# A nanobody on the helical face of an Hpt domain

The target was an Hpt domain-containing protein from Erythrobacteraceae, with this sequence: MRMLPRSLDTALATAVGPDPALHRELRDALLESVERQVDLLRQARGDAHWYTVSARIRGLAVSFMDEDLTTVADAALLSAPGEPVVIDELTRWIEQTREEPIPG

The starting binder was a 122-residue nanobody: QVQLVESGGGLVQAGASLRLSCAASGSTSGATIIAMGWYRQAPGKQRELVAAILDKSGRANYADSVKGRFTISRDRAKNMVYLQMNSLKPEDTAVYYCNFMLLSDFAALSSWGQGTQVTVSS

Predicted structure:
């Protein structure tokens, strides 16, 4: 399989060098933060809460240069609060990112 | 806000040792330190990674040019990171910067010190 680096992997390599074990630890930290925000999003009780948490997810995505997560976070910001498609996409992003091998 | 202060630089002869320290002070405001590192910039060159250490595991990575000579370490309780530099060479002459990477609910942030000069004479 040809492995093109994600923008996330490039950002991590710039920050701590190319070691896959270091990348995995930092990726796990990102995943933990995103999971926490997605849990809050599932529990959002009002429009302000939904958009505040969606903006946090976008900030995390941009900080790690993850284009896919940025796209889903933008969709959350443009959706009606509680939109199940957005929650599903965020959940899928988490699952895929956790299971994806680190290039190198 | 987190403020970083480097110390331990100086002028030494080739073959000598120096130990750099970096202290983090101020408030993380709910952010967690996830990585720390040392970078250097020689005149006319781009800043390069020297060594990085992850806060949780303590695993480290080194630039090839310093492997076996430099050791990064951290003290989690004091929010300190250190760089032990042995067998110094004139090519190690640079301003050394420490960096802390922090993670909050909304962003990853980098905090940088002002740098400490290391000069290695031949």
């Amino acid at each position: 399989m040809r492995m093109l680096p994600r923008s996330l992997d490039t950002a991590l390599a710039t920050a701590v060098g190319p070691d896959p074990a270091l990348h995995r630890e930092l990726r796990d930290a990102l995943l933990e933060s995103v999971e926490r925000q997605v849990d809050l999003l599932r529990q959002a009780r009002g429009d302000a809460h939904w958009y505040t948490v969606s903006a946090r997810i976008r900030g995390l995505a941009v900080s790690f240069m993850d284009e896919d997560l940025t796209t889903v976070a933008d969709a959350a910001l443009l959706s009606a609060p509680g939109e199940p498609v957005v929650i599903d996409e965020l959940t899928r992003w988490i699952e895929q990112t956790r299971e994806e091998p680190i290039p190198g | 806000q987190v403020q970083l202060v480097e110390s331990g630089g100086g002028l030494v002869q080739a073959g000598a040792s120096l130990r750099l320290s970096c202290a983090a002070s101020g408030s993380t405001s709910g952010a967690t330190i996830i990585a720390m590192g040392w970078y250097r910039q020689a005149p006319g060159k781009q800043r390069e990674l020297v060594a990085a250490i992850l806060d949780k595991s303590g695993r480290a990575n080194y630039a090839d040019s310093v492997k076996g000579r430099f050791t990064i370490s951290r003290d989690r309780a004091k929010n300190m990171v250190y760089l032990q530099m042995n067998s110094l060479k004139p090519e190690d002459t640079a301003v050394y910067y420490c960096n802390f990477m922090l993670l909050s609910d909304f962003a990853a942030l980098s905090s940088w010190g002002q740098g400490t000069q290391v000069t290695v004479s031949s």

The site was mostly helical. On the target, Ala15, Val16, Leu22, Leu26, Ala29 and Phe64 offered nonpolar surface, accompanied by the charged Asp19, Glu25, Arg36 and Arg56. The nanobody met it with all three complementarity-determining regions (CDRs) and part of its framework. Residues are numbered sequentially along each chain, not by an antibody scheme, and all mutations were in the binder. Every structure and binding effect described here was a computational prediction, not a measurement.

## The CDR2 contact and the edge of CDR3

In summary, L54Y was a large predicted setback relative to the starting design. Leu54 in CDR2 had packed against target Leu22, Glu25 and Leu26, whereas the tyrosine mutant could not be placed reliably on the target. A rigid aromatic ring may have been too bulky for a spot that accommodated an aliphatic chain.

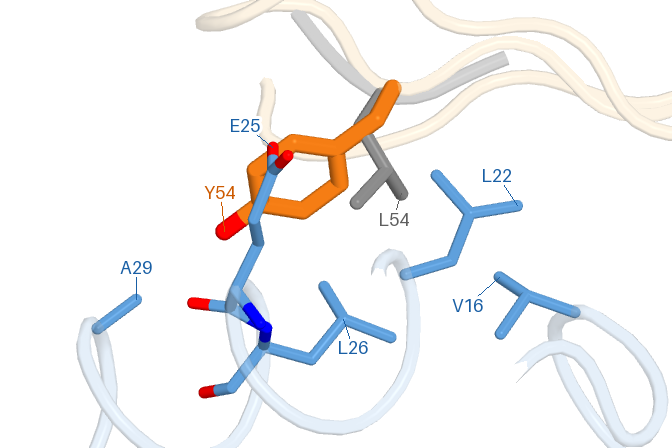
L54Y is shown with the old side chain in gray, the new one in orange, and target residues including Leu22, Glu25 and Leu26 in blue. Here and below, any dashes link polar atoms that lie close in one sampled model; the text goes by what most predictions agree on, which may be fewer bonds.

A107Y gave what was likely a far poorer binder than the current lead, still the starting design. Ala107 in CDR3 had only grazed target Gly59, Leu60 and Ser63, and tyrosine did no more. The much larger side chain thus earned no extra packing, although the contacts did not explain the size of the loss.

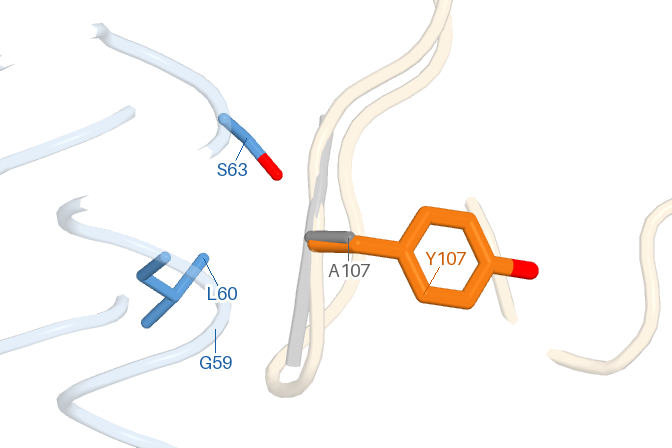
A107Y is shown beside target Gly59, Leu60 and Ser63.

L109T raised predicted binding, and this mutant became the current lead. Neither leucine nor threonine at this CDR3 position kept a steady contact with the target, so any benefit was presumably indirect. A smaller, more polar residue may have suited the loop's conformation or its exposure to solvent.

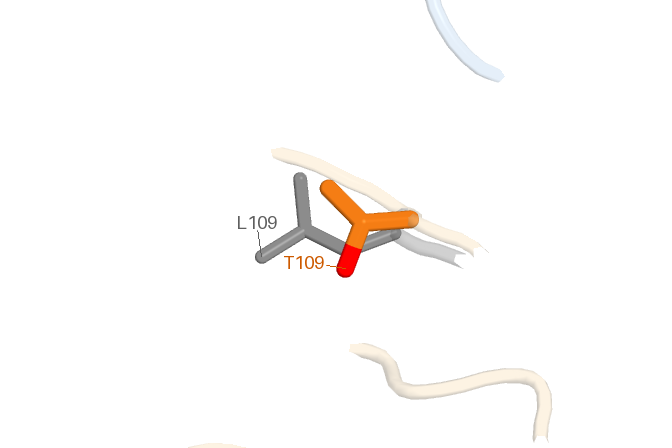
L109T is shown with no target residue near enough to be drawn.

## Around target Val16, Leu26 and Ser63

The A35V+L54M mutant was predicted to bind more tightly than the current lead and replaced it. In CDR1, Ala35 had scarcely reached target Val16 and Leu26, but valine packed against Val16. Met54 kept the leucine's contacts with target Leu22, Glu25 and Leu26. Elsewhere, binder Met101 gained packing on target Leu26, while the backbone of binder Lys56 lost its hydrogen bond to target Glu25. A slightly larger branched residue and a flexible methionine plausibly fitted the nonpolar patch more closely, but their contributions could not be separated.

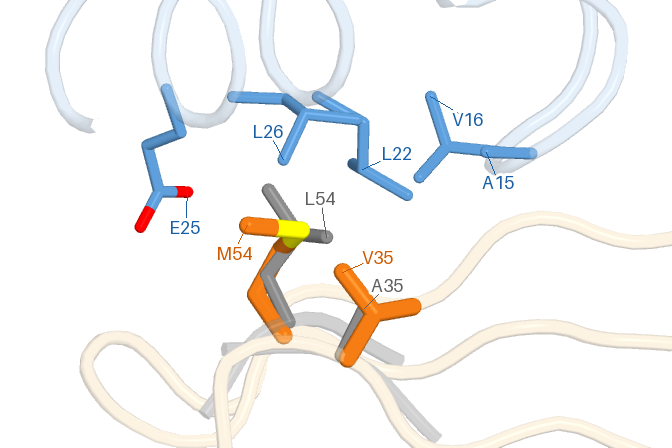
A35V+L54M is shown with target Ala15, Val16, Leu22, Glu25 and Leu26.

For I34Q+S104D, computed binding was essentially unchanged, and the pair was not kept. Ile34 in CDR1 had packed on target Leu26, whereas glutamine merely brushed Leu26 and Ala29. In CDR3, Asp104 stayed as marginal to target Ser33 and Leu60 as serine had been. Binder Met101 gained packing on target Ala15, and binder Asp105 formed a hydrogen bond to target Gln37. These gains may have offset the lost packing, or that packing may have mattered little.

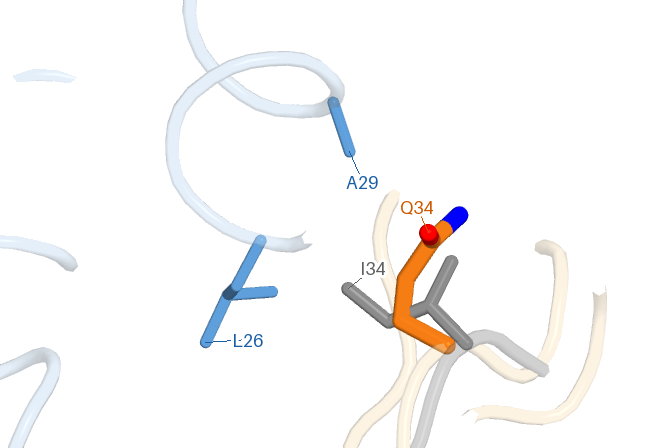
The I34Q mutation is shown near target Leu26 and Ala29.

A107G amounted to a predicted setback. Glycine, like alanine, lay only lightly against target Gly59, Leu60 and Ser63, but neighboring contacts shifted. Binder Phe106 lost its backbone hydrogen bond with target Leu60, and binder Met101 left target Leu26. A new salt bridge from binder Arg59 to target Asp19 and a hydrogen bond from binder Asp105 to target Gln37 apparently did not compensate. Glycine's backbone freedom may have loosened CDR3.

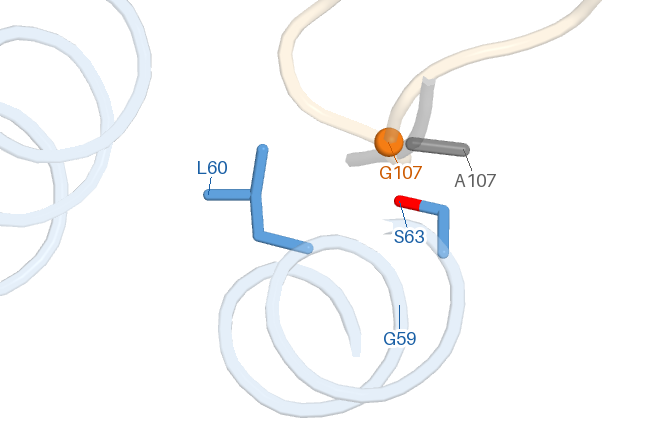
A107G is shown alongside target Gly59, Leu60 and Ser63.

With A52W, the nanobody was likely a far poorer binder than the current lead. Ala52 in CDR2 had packed against target Val16, and the tryptophan mutant yielded no dependable model of the complex. Where a single methyl group already reached the target, there was probably no room for an indole ring.

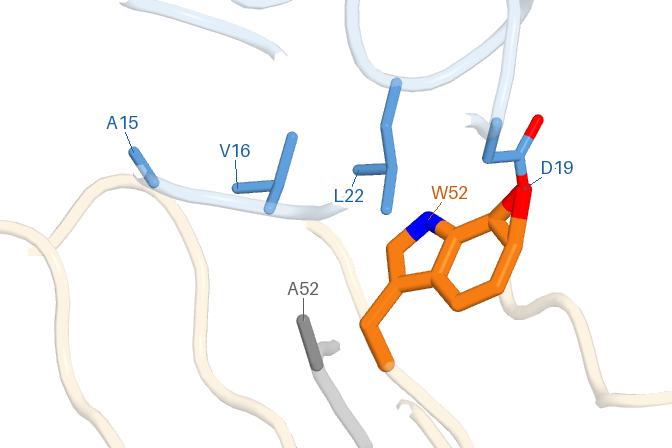
A52W is shown with target Ala15, Val16, Asp19 and Leu22.

I34V increased predicted binding and was carried forward into the current lead. Removing one carbon reduced the packing of position 34 against target Leu26 to a glancing touch, while binder Met101 gained packing on target Ala15. Valine retained isoleucine's branching next to the backbone, and its shorter reach may have let the surrounding residues settle more favorably. More direct contact was evidently not needed here.

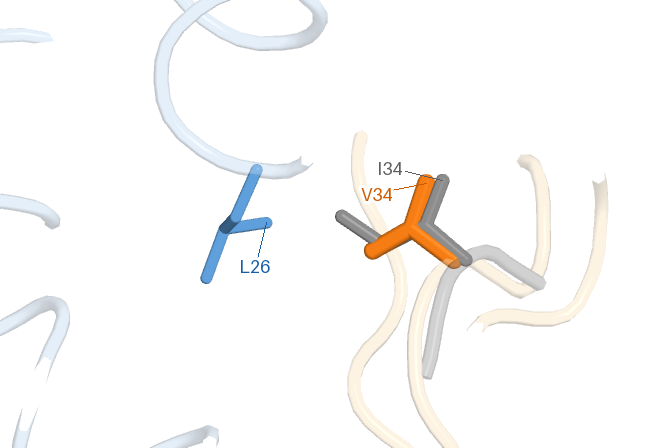
I34V is shown next to target Leu26.

## The Glu25 flank and the CDR3 contacts

The M54L+F106D mutant was expected to bind far more loosely than the current lead. The restored Leu54 packed on target Leu22 and Glu25 but, unlike methionine, missed Leu26. In CDR3, Asp106 preserved phenylalanine's packing on target Arg56 and its backbone hydrogen bond with target Leu60. Binder Val34 gained packing on target Leu26, but binder Ala52 and Met101 lost theirs on target Val16 and Ala15, respectively. Either the weaker nonpolar fit or the exchange of an aromatic ring for a carboxylate could have been responsible.

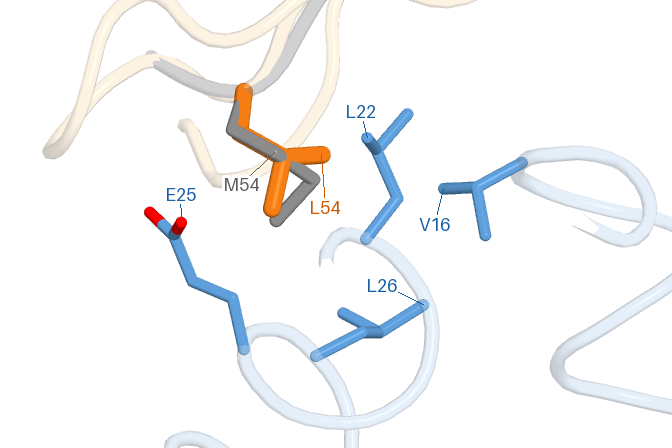
The M54L mutation is shown with target Val16, Leu22, Glu25 and Leu26.

For K56S, the computed change in binding was a decrease. Lysine and serine at this CDR2 position both made only slight contact with target Glu25, and binder Asn61 lost its packing on target Leu22. Lysine's positive charge may have helped near the acidic glutamate even without a salt bridge.

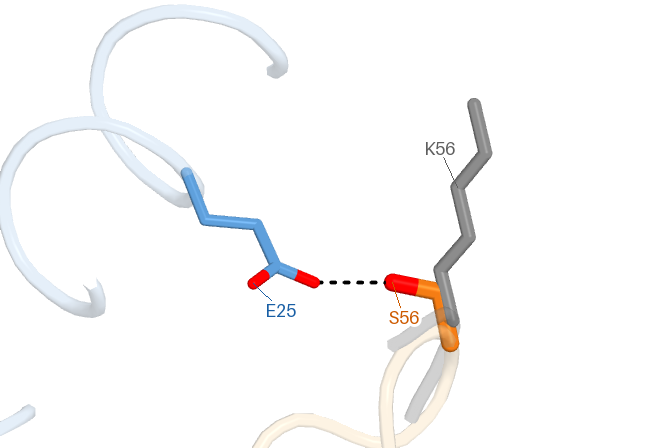
K56S is shown beside target Glu25.

The predicted verdict on V34L was a large setback. Leucine packed on target Leu26 and Ala29, where valine had hardly touched Leu26. However, binder Tyr39 lost a hydrogen bond that the current lead made to the backbone of target Thr14, binder Asn61 left target Leu22, and binder Met101 left target Ala15. Leucine branches farther from the backbone than valine or isoleucine, and that bulk may have pushed the rest of the interface out of place.

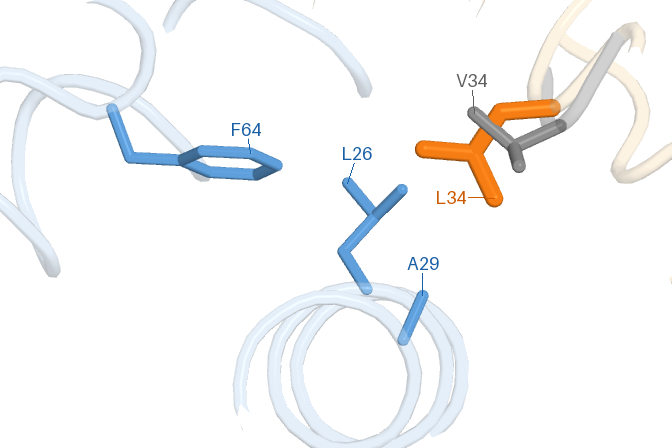
V34L is shown with target Leu26, Ala29 and Phe64.

L103K+F106L produced what was likely a much poorer binder than the current lead. In CDR3, Leu103 had packed on target Ala29 and Phe64, while Phe106 had rested on target Arg56 and hydrogen-bonded through its backbone to target Leu60. No trustworthy binding pose emerged for the mutant. A charged lysine would be expected to suit that nonpolar surface badly, but the loss of the aromatic ring could also have contributed.

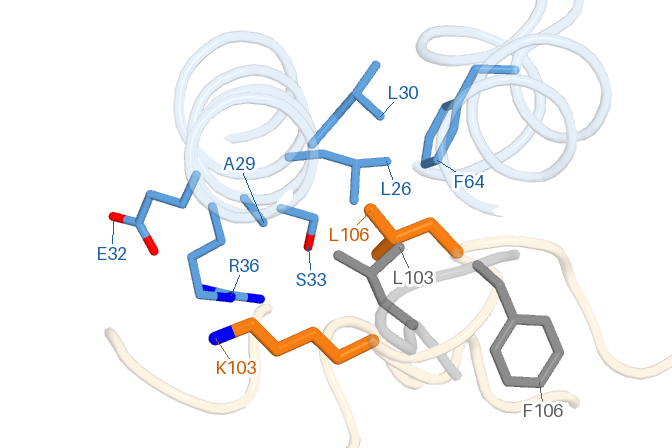
L103K+F106L is laid onto the earlier design's pose, with target residues including Ala29, Ser33, Arg36 and Phe64.

A107P sharply lowered predicted binding. Alanine had skimmed target Gly59, Leu60 and Ser63, whereas proline packed on target Leu8 and Ala11, suggesting a shifted pose. Binder Val34 and Leu103 gained packing on target Leu26 and Leu60, respectively. In exchange, binder Tyr39 lost its hydrogen bond to the backbone of target Thr14, binder Asn61 left target Asp19, and binder Met101 left target Leu26. Taken with tyrosine and glycine, proline suggested that this position needed a small residue with ordinary backbone geometry.

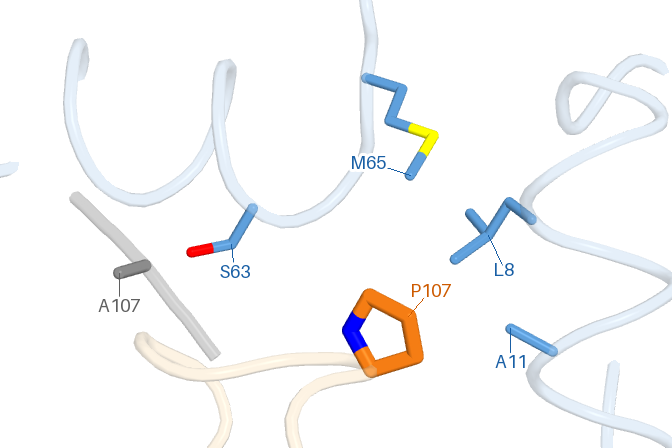
A107P is shown with the old binder laid onto the new pose, near target Leu8, Ala11, Ser63 and Met65.

The K56P mutant was modelled as a looser binder than the current lead. Proline gave up even lysine's faint contact with target Glu25, and the backbone of neighboring binder Ser57 lost its hydrogen bond to that glutamate. Binder Val35 and Ala52 also lost packing on target Leu26 and Val16, respectively, although binder Ile33 gained packing on target Ala29 and binder Asp105 a hydrogen bond to target Ser33. Like serine, proline removed a positive charge, and it may also have distorted CDR2.

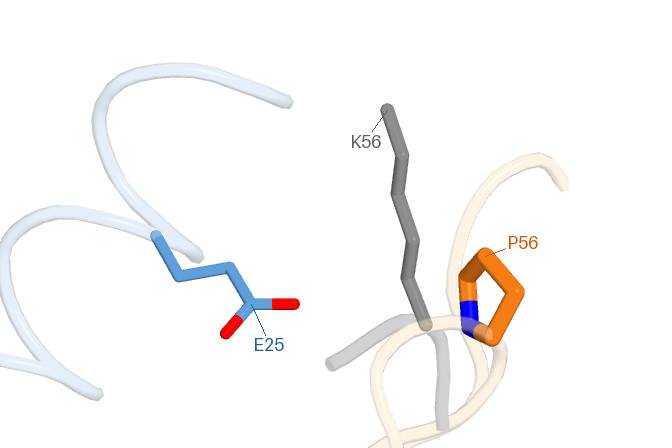
K56P is shown near target Glu25.

## Around target Ala15 and Arg56

For M101S+F106T, the predicted change in binding was a large decrease. Met101 in CDR3 had spanned target Ala15 and Leu26, but serine made no lasting contact, and binder Asn61 lost its packing on target Leu22. Thr106 kept the contacts with target Arg56 and Leu60. The loss of methionine's nonpolar reach was a plausible cause, though unproven, since phenylalanine was removed at the same time.

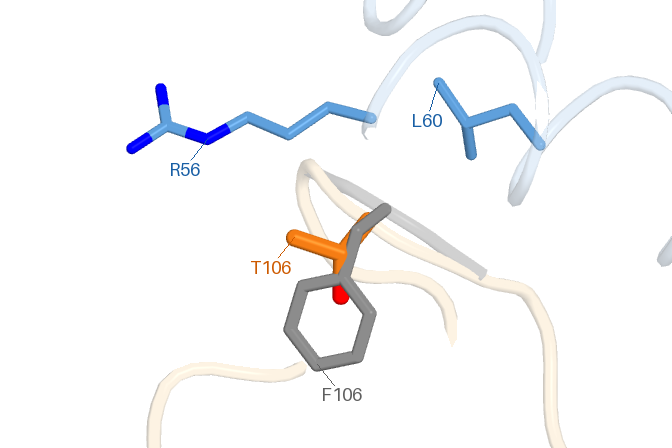
The F106T mutation is shown with target Arg56 and Leu60.

A52S proved a neutral change in the predictions and was not adopted. Serine kept alanine's packing on target Val16 and added a hydrogen bond to its backbone. Binder Tyr39, however, lost its hydrogen bonds to the backbone of target Thr14 and Ala15, and binder Met101 traded target Ala15 for Phe64. Unlike tryptophan, serine appeared small enough to fit, but its new bond brought no net gain.

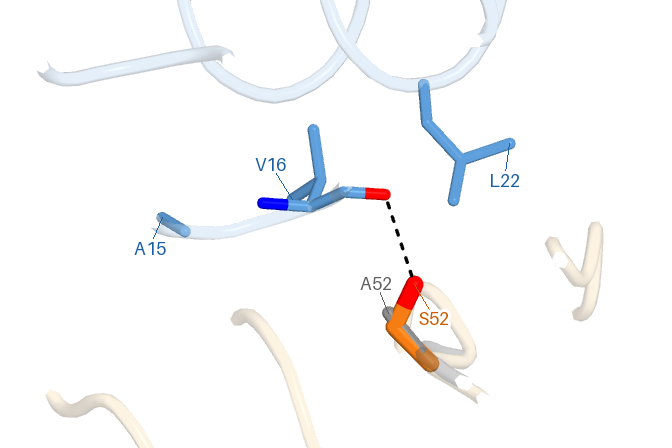
A52S is shown with target Ala15, Val16 and Leu22.

## The assembled interface

The best design carried I34V+A35V+L54M+L109T. It had a confidently modelled interface and was predicted to bind far better than the starting nanobody.

Its sequence was: QVQLVESGGGLVQAGASLRLSCAASGSTSGATIVVMGWYRQAPGKQRELVAAIMDKSGRANYADSVKGRFTISRDRAKNMVYLQMNSLKPEDTAVYYCNFMLLSDFAATSSWGQGTQVTVSS

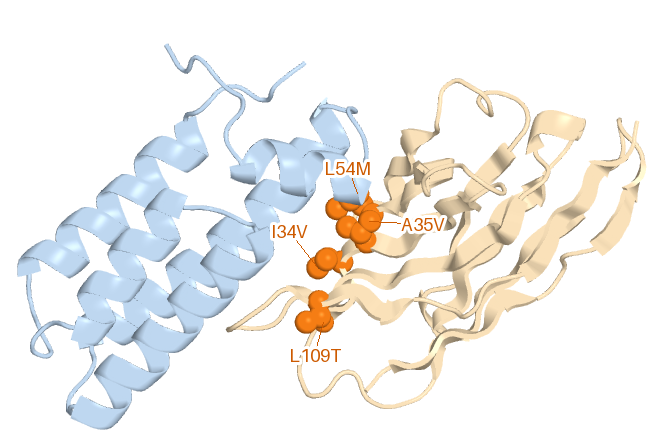
The final complex is shown with the target in pale blue, the binder in pale orange, and the side chains that differ from the start as orange spheres.

The predictions favored closely fitted nonpolar side chains over the target's Ala15, Val16, Leu22, Leu26, Ala29 and Phe64. The binder supplied them through Val35, Leu49, Ala52, Met54, Met101 and Leu103. Binder Phe106 lay against target Arg56, and every mutant lacking it fared far worse, although each carried a second mutation.

Polar contacts, not directly tested by mutation, surrounded this core. Binder Tyr39 and Asn61 hydrogen-bonded to the target backbone from Thr14 to Val16, binder Ser57 engaged target Glu25, and binder Asp105 formed a salt bridge with target Arg36. The backbones of binder Phe106 and Ala108 held target Leu60 and Ser63.

Elsewhere on the binder, the predictions favored valine at 34, alanine or serine at 52, lysine at 56, alanine at 107 and threonine at 109. They argued against large aromatic rings at 52, 54 and 107, leucine at 34, serine or proline at 56, and glycine or proline at 107. More tentatively, they disfavored polar or charged replacements at 101, 103 and 106. Above all, they favored side chains sized to leave the neighboring contacts intact.